# Shaping a nanobody against a nuclear transport factor 2 family protein

The target, a nuclear transport factor 2 family protein from Bacillaceae: MDTIQEVLDQYYKSWNEGFKSKNGDDIRKYLSKSFIGFWGNSNLNHPEQYDYHYDINAVLQQYDENTEMTLEPLSITERNNGDEHIILGTKVSIINGSPAYAKCMFIWRREENNWKLLREFIEIEK

The starting nanobody (both chains are numbered sequentially): QVQLQESGGGLVQPGGSLTLSCAASGYTKGIISMGWFRQAPGKENEGVAAIEVSDGTTTYADSVKGRFTISRDNAKDTVYLRMNSLKPEDTAIYYCASEARFPGIPSILTYWGQGTQVTVSS

Predicted starting complex, target first:
Amino acid sequence: MDTIQEVLDQYYKSWNEGFKSKNGDDIRKYLSKSFIGFWGNSNLNHPEQYDYHYDINAVLQQYDENTEMTLEPLSITERNNGDEHIILGTKVSIINGSPAYAKCMFIWRREENNWKLLREFIEIEK
Amino acid sequence: QVQLQESGGGLVQPGGSLTLSCAASGYTKGIISMGWFRQAPGKENEGVAAIEVSDGTTTYADSVKGRFTISRDNAKDTVYLRMNSLKPEDTAIYYCASEARFPGIPSILTYWGQGTQVTVSS
């Protein structure tokens, strides 16, 4: 079973390959079937959500093939007897040659000997 | 992709009225705001009016307050700019713009329409 750091590297590689192929199938493999993501900059009372079924291909189509995305972790905390990792960090994307940043929280959970992304909360910095 | 199409521009006399529309199409689920910018000959692009999709909050440039009204048809992904009491200084190409965000990526993208000419002349 891969470590959480190995899975994170593979996950962001799958995004970076997806910007070229416009195919999100390898990205979706990392999502829990119970995945929920949140936009932190949306409505404070009713933040916008997306789930396992979100249209990753449509998202990839919005960006050119030179788009790059990485995560700079600030902390990784274990809980639930090591079955979950809580990750705080800064997601960095290079879009049309310019950096974009978001403060992020992720929960990765062990599901049948694989790490799956369960939750993400992304706060876009303007 | 998000595409924006303006319509409703034209020639009008000072003091007249005109309504611009901007229809959004494509992957519109990510749109968070829509608005209007204008560019007069030899001048920089100027923000005119904007509306937030989530709560309908509007903003206006000081030069158009009380004369222009932005509104949105929630069912059609369309915004309107109703322009009253038009002045020669309002002559410009008017551009629709939209900000959108998408799951998984830490950025807001801006999309622009092709522009529609408004000319205020006697």
């Amino acid at each position: 079973m891969d470590t959480i750091q190995e899975v994170l590297d593979q996950y962001y590689k799958s995004w970076n390959e997806g910007f070229k192929s416009k195919n999100g199938d390898d990205i979706r493999k990392y999502l829990s079937k119970s995945f929920i993501g949140f936009w932190g900059n949306s409505n404070l009372n009713h933040p916008e959500q997306y789930d396992y079924h979100y249209d990753i291909n449509a998202v990839l189509q919005q960006y050119d093939e030179n788009t790059e995305m990485t995560l700079e972790p600030l902390s990784i905390t274990e809980r639930n007897n090591g079955d979950e990792h809580i990750i705080l960090g800064t997601k960095v994307s290079i879009i049309n040659g310019s950096p974009a940043y978001a403060k992020c929280m992720f929960i990765w959970r062990r599901e049948e000997n694989n790490w799956k992304l369960l939750r993400e909360f992304i706060e876009i910095e303007k | 992709q998000v595409q924006l199409q303006e319509s409703g521009g034209g020639l009008v006399q000072p003091g007249g009225s005109l309504t611009l529309s901007c229809a959004a199409s494509g992957y519109t689920k990510g749109i968070i705001s829509m608005g209007w910018f204008r560019q007069a000959p030899g001048k920089e692009n100027e923000g005119v009016a904007a509306i937030e999709v989530s709560d309908g909050t509007t903003t206006y440039a000081d030069s158009v307050k009380g004369r222009f009204t932005i509104s949105r048809d929630n069912a059609k992904d369309t915004v309107y700019l109703r322009m009253n009491s038009l002045k020669p200084e309002d002559t410009a190409i008017y551009y629709c713009a939209s900000e959108a965000r998408f799951p998984g990526i830490p950025s807001i993208l801006t999309y622009w329409g092709q522009g529609t000419q408004v000319t205020v002349s006697s």

All structures and binding effects here are computed, and none has been measured.

## The far side of CDR3

Problem: In the binder's CDR3, P106 packs against target K91, S93 and A102, while S107 hydrogen-bonds to target Y63. What happens with P to M at position 106 and S to I at position 107?

Solution: Binding is predicted to weaken sharply, and the variant cannot be placed reliably on the target. Either replacement could be responsible. The starting design remains the parent sequence.

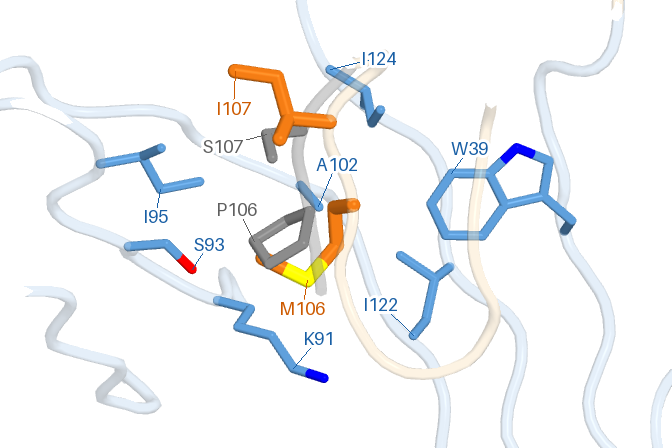
P to M at position 106 and S to I at position 107 near target K91, S93 and I95, with old side chains gray, new ones orange and target residues blue. In every panel, a dashed line is a polar contact in that particular model; a bond that most other predictions lack is treated as absent in the text.

Problem: What about S to I at position 107 alone, removing the hydroxyl that bonds to target Y63?

Solution: This too is predicted to weaken binding greatly, leaving no dependable binding geometry, and is discarded. Branched isoleucine may simply be too bulky here.

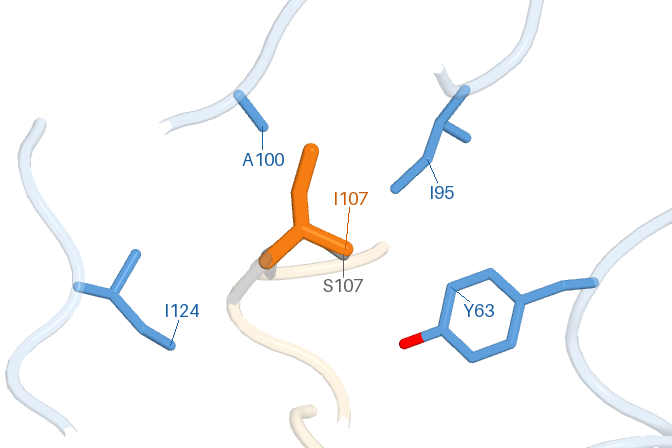
S to I at position 107, with target Y63, I95 and A100.

## CDR1 and the core of CDR3

Problem: Binder G30, in CDR1, makes no lasting target contact. What does G to F at position 30 do?

Solution: It is predicted to strengthen binding and joins the parent sequence. F30 packs against target W39. Binder P103 also reaches W39 and binder I105 reaches target M69, although S107 loses its hydrogen bond. The ring probably adds packing surface that glycine cannot offer.

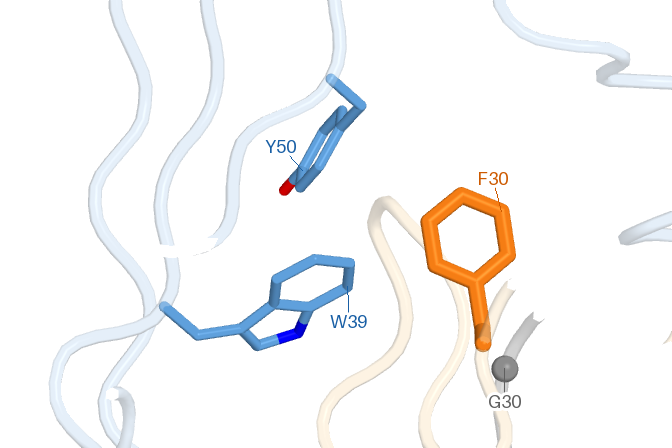
G to F at position 30, with target W39 and Y50.

Problem: Binder P106 rests on target K91, S93, Y101 and A102, and binder L109 on target Q62 and Y63. How do P to M at position 106 and L to H at position 109 fare?

Solution: The pair is predicted to weaken binding severely, with no reliable placement, and is dropped. Proline may brace the loop and leucine may suit the tyrosine better than polar histidine, but the effects cannot be separated.

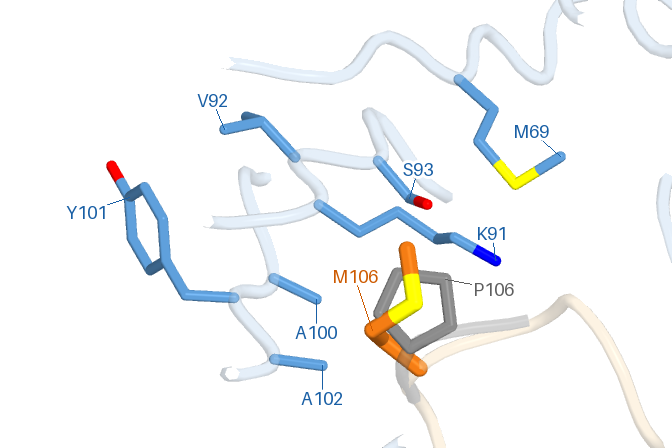
P to M at position 106, with target K91, S93, Y101 and A102.

Problem: Binder F102 lies against target V59, Q62 and Y63. What follows from F to V at position 102?

Solution: Binding is predicted to weaken markedly, so the parent sequence stands. Valine touches the same residues, while binder F30 moves from target W39 to A58, V59 and Q62, and binder I105 loses target M69. These contacts do not readily explain so large a loss.

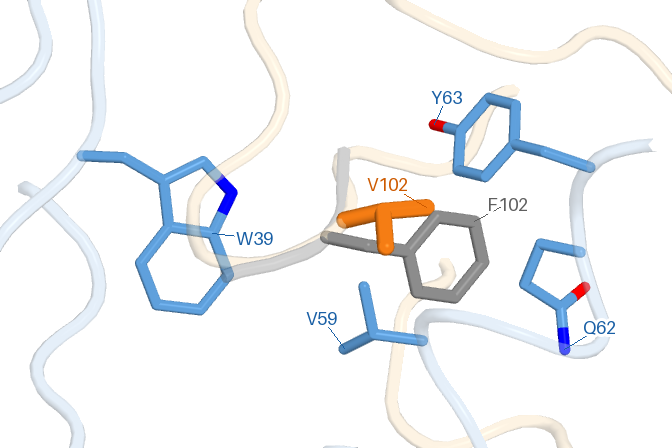
F to V at position 102, with target V59, Q62 and Y63.

Problem: Binder G104 makes a backbone hydrogen bond to target K91, and binder I105 contacts target W15, F19, V59, Y63 and M69. What comes of G to A at position 104 with I to V at position 105?

Solution: Together they are predicted to strengthen binding, and both are kept. A104 packs on target W15 and adds a backbone bond to Y50. V105 gives up target V59 but bonds to W39 through its backbone, and binder S107 gains backbone bonds to target Y63 and S93. Binder F30 and P103 leave W39. Shifting a little bulk between neighbors may seat the loop better.

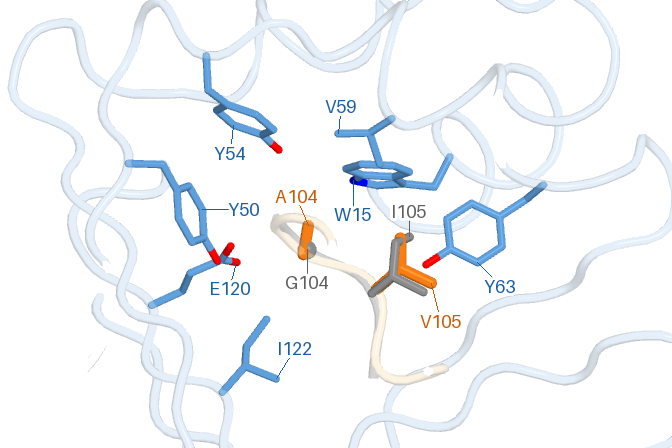
G to A at position 104 and I to V at position 105, with target W15, Y50 and Y63.

## Around target W39 and Y63

Problem: Binder R101 packs on target W39 and forms a salt bridge with E48, while binder P103 lies on target Y50, Y54 and V59. What is the effect of R to N at position 101 and P to E at position 103?

Solution: The variant is predicted to weaken binding and is set aside. N101 touches target W39 and I124 without the salt bridge, and binder S107 loses its backbone bonds. E103 keeps proline's partners, but a charge probably suits this aromatic patch poorly.

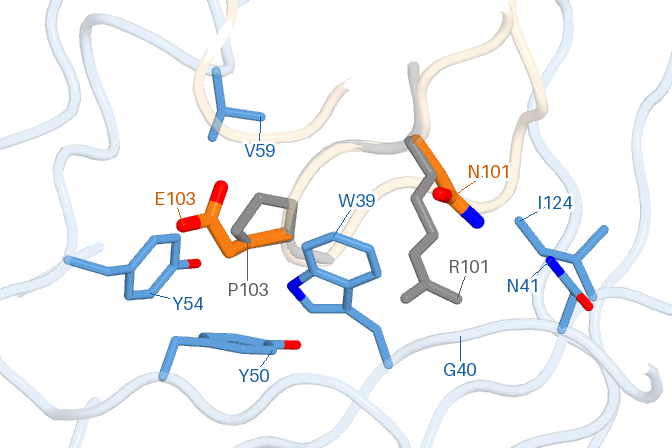
R to N at position 101 and P to E at position 103, with target W39, Y50 and Y54.

Problem: Binder R101 contacts target W39 and E48, and binder A104 contacts target W15, Y50 and K91. What about R to M at position 101 with A to G at position 104?

Solution: Weaker binding is predicted, so neither is kept. M101 packs on target W39, G40 and I124 but loses the salt bridge. G104 loses target W15 and Y50, which hints that alanine's methyl group is useful, though the two replacements are entangled.

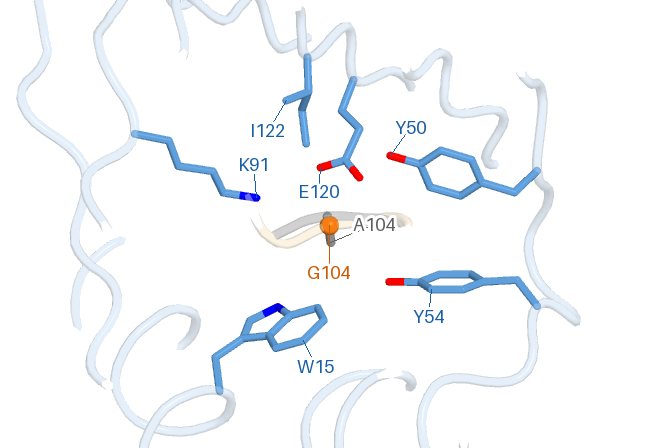
A to G at position 104, with target W15, Y50 and K91.

Problem: Binder F102 packs on target V59, Q62 and Y63, with a backbone bond to W39. Binder S107 bonds to target Y63 and S93 and touches I95. How do F to T at position 102 and S to G at position 107 fare?

Solution: They are predicted to strengthen binding and enter the parent sequence. T102 keeps the old contacts and adds a hydrogen bond to target Y63, G107 only grazes the target, and binder F30 settles on target A58, V59 and Q62. Threonine is close to valine in shape, so its hydroxyl may be what matters, but glycine could also ease the loop's fit.

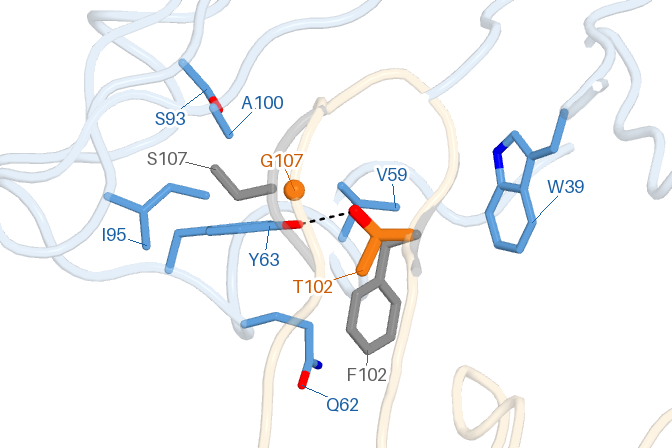
F to T at position 102 and S to G at position 107, with target Q62, Y63 and S93.

Problem: Binder R101 now contacts only target W39, and binder T102 packs on target V59, Q62 and Y63. What happens with R to I at position 101 and T to S at position 102?

Solution: This pair is predicted to weaken binding and is dropped. I101 touches target W39 and E48. S102 keeps the hydrogen bonds but loses target V59 and Q62, and binder F30 leaves that helix too. Threonine's methyl group may help secure this patch.

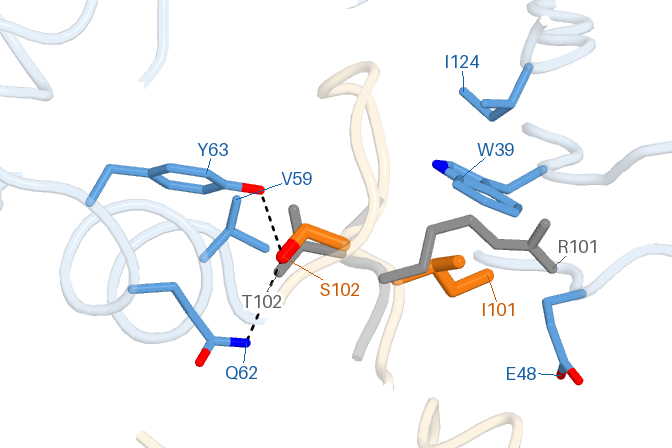
R to I at position 101 and T to S at position 102, with target W39, E48 and Y63.

## CDR2 and the length of CDR3

Problem: Binder T57, in CDR2, has no persistent target contact. What does T to I at position 57 do?

Solution: Predicted binding is essentially unchanged, and the parent sequence stays. Binder T102 loses its backbone bond to target W39, but isoleucine makes no lasting contact either, which likely explains the lack of effect.

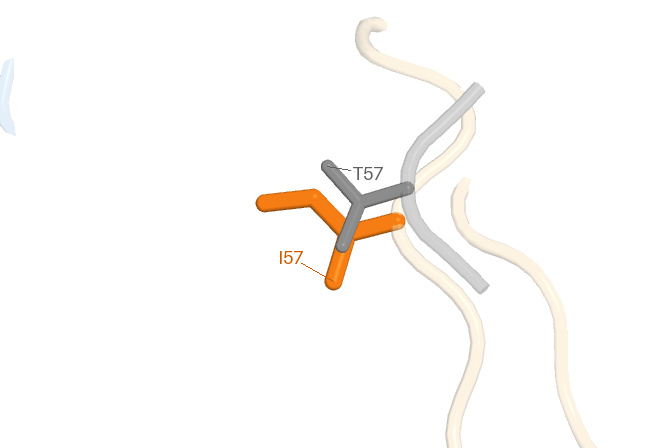
T to I at position 57, with no target residue close enough to show.

Problem: Binder T102 hydrogen-bonds to target Y63, and binder P103 sits on target Y50, Y54 and V59. What follows from T to I at position 102 and P to V at position 103?

Solution: The variant is predicted to weaken binding substantially and is discarded. I102 keeps the packing but loses the bond to Y63, while V103 trades target V59 for E48. The missing hydroxyl, the loss of proline's rigidity, or both may be responsible.

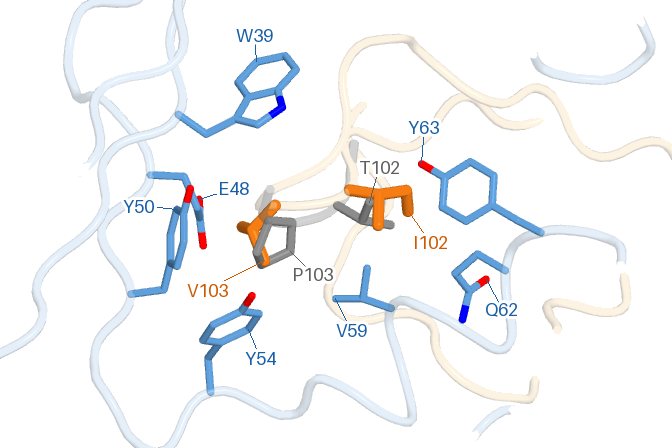
T to I at position 102 and P to V at position 103, with target Y50, Y54 and Y63.

Problem: Binder R101 leans on target W39, and binder Y111, at the end of CDR3, just brushes target Q62. What comes of R to V at position 101 and Y to R at position 111?

Solution: The pair is predicted to strengthen binding and is carried forward. V101 packs on target W39 and I124, and R111 hydrogen-bonds to the backbone of target Q62. Binder I32 reaches target W39, binder I108 packs on target K126, and binder E99 forms a salt bridge with that lysine. Compact valine may let neighbors approach, while arginine supplies a far-reaching donor. Either could drive the gain.

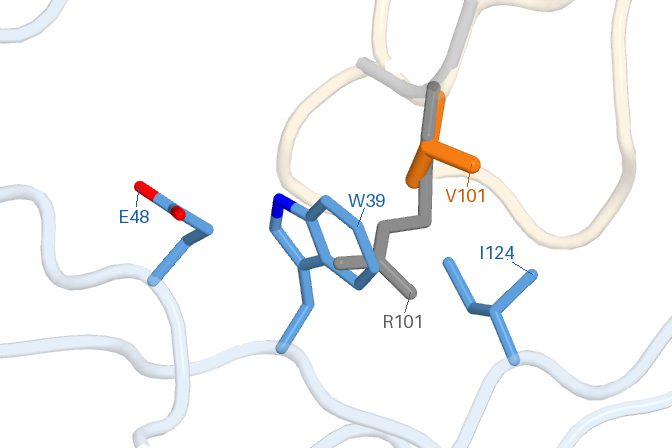
R to V at position 101, with target W39, E48 and I124.

## Where CDR1 and CDR3 share the surface

Problem: Binder I32 touches target W39, and binder A104 nestles against target W15 with backbone bonds to Y50 and K91. What about I to V at position 32 and A to V at position 104?

Solution: Binding is predicted to weaken, so neither stays. V32 loses W39. V104 touches more residues but loses the Y50 bond, and binder V105 loses target W15. The extra bulk may displace the loop.

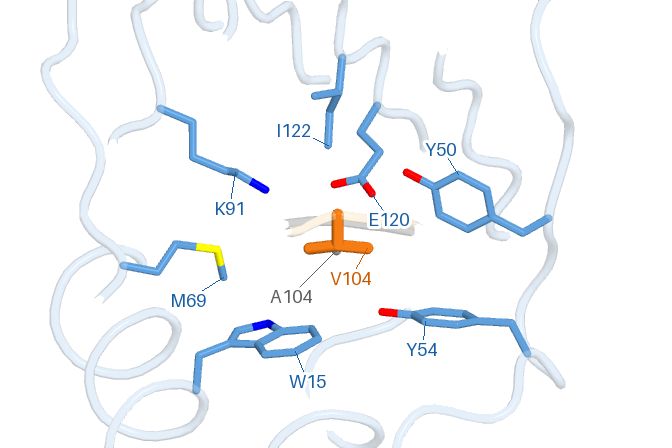
A to V at position 104, with target W15, Y50, Y54 and M69.

Problem: Binder Y27 packs on target A58, and binder V101 on target W39 and I124. How do Y to F at position 27 and V to F at position 101 fare?

Solution: They are predicted to weaken binding greatly and are dropped. F27 shifts to target Q62. F101 keeps valine's partners, but binder P106 loses target M69 and S93. A ring at 101 may push CDR3 out of place, though the lost tyrosine hydroxyl could also matter.

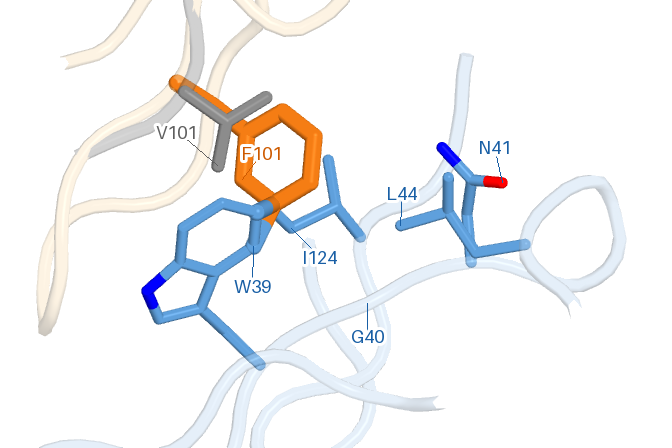
V to F at position 101, with target W39, L44 and I124.

Problem: Binder Y27 rests on target A58, while binder G107 skims target S93, I95, A100 and I124. What happens with Y to H at position 27 and G to A at position 107?

Solution: The prediction is weaker binding, and the parent sequence stands. H27 leaves A58 for target Q61 and Q62, hydrogen-bonding to Q61, and binder K29 gains a salt bridge with target D55. A107 makes only glancing contact, and binder P106 loses target A100. The contacts give no clear cause.

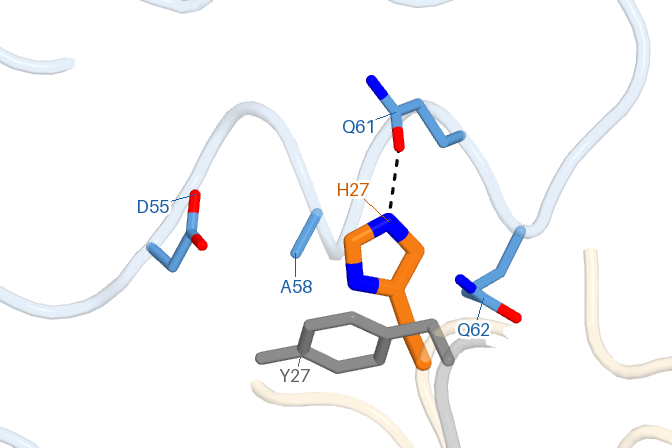
Y to H at position 27, with target A58, Q61 and Q62.

Problem: Binder E99 forms a salt bridge with target K126, and binder V105 packs on target W15, F19, Y63 and M69. What do E to D at position 99 and V to I at position 105 do?

Solution: They are predicted to weaken binding and are not kept. D99 loses the salt bridge, probably because it is too short. I105 adds target V59, but binder P106 loses target M69, suggesting some crowding.

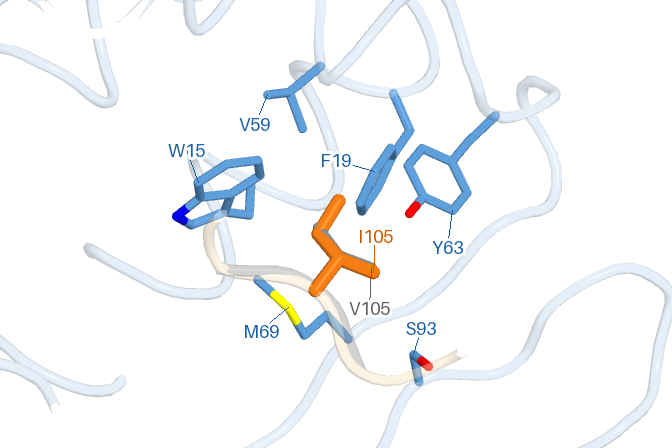
V to I at position 105, with target W15, F19, V59 and M69.

Problem: Binder Y27 contacts target A58, and binder G107 lies lightly against the target near I95. What follows from Y to I at position 27 and G to D at position 107?

Solution: Binding is predicted to weaken sharply, and the variant is discarded. I27 spreads over target A58, Q61 and Q62, while D107 presses on target I95, a poor partner for a charge. Binder I32, V101 and V105 lose target W39, I124 and W15, respectively, which suggests a disturbed interface.

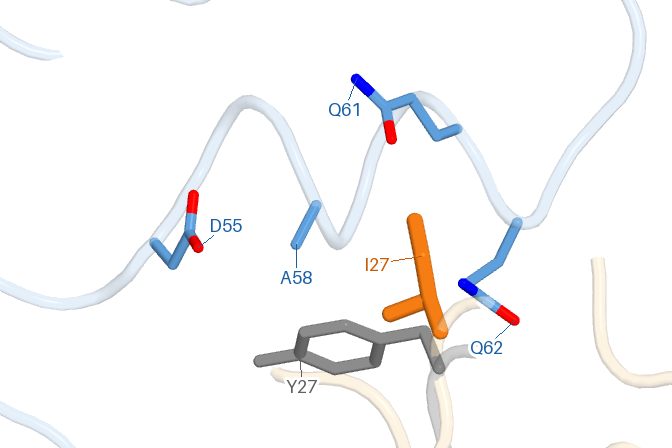
Y to I at position 27, with target A58, Q61 and Q62.

## What this target wants

The best design, predicted to bind much more strongly than the start, carries F30, V101, T102, A104, V105, G107 and R111: QVQLQESGGGLVQPGGSLTLSCAASGYTKFIISMGWFRQAPGKENEGVAAIEVSDGTTTYADSVKGRFTISRDNAKDTVYLRMNSLKPEDTAIYYCASEAVTPAVPGILTRWGQGTQVTVSS

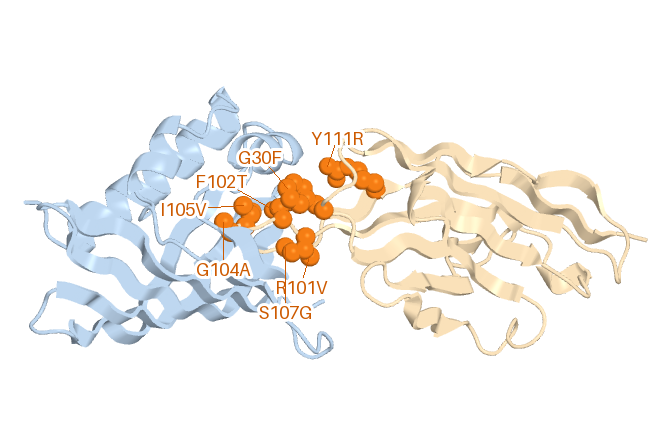
The final complex, with the target pale blue, the binder pale orange and the changed side chains as orange spheres.

The predictions favor a compact CDR3 carrying most of the interface, although many of these preferences come from paired replacements. Binder V101 fits target W39 and I124, and T102 offers both packing and a hydroxyl to target Y63. Small hydrophobic side chains at binder 104 and 105 meet target W15, with V105 also reaching F19 and M69. Prolines flank them, P103 against target Y50 and Y54, and P106 against the strands bearing K91, S93 and A102.

Around this core, the predictions favor binder Y27, F30 and L109 packing on the target's A58 to Y63 stretch, and binder I32 on target W39. Long charged side chains suit the edges, with binder E99 reaching target K126 and binder R111 the backbone of target Q62.

They argue against bulk or charge at binder 107, a purely aliphatic side chain at 102, a ring at 101, and replacing either proline. Extra contacts alone are a poor guide, since several variants gain some and are still predicted to bind more weakly.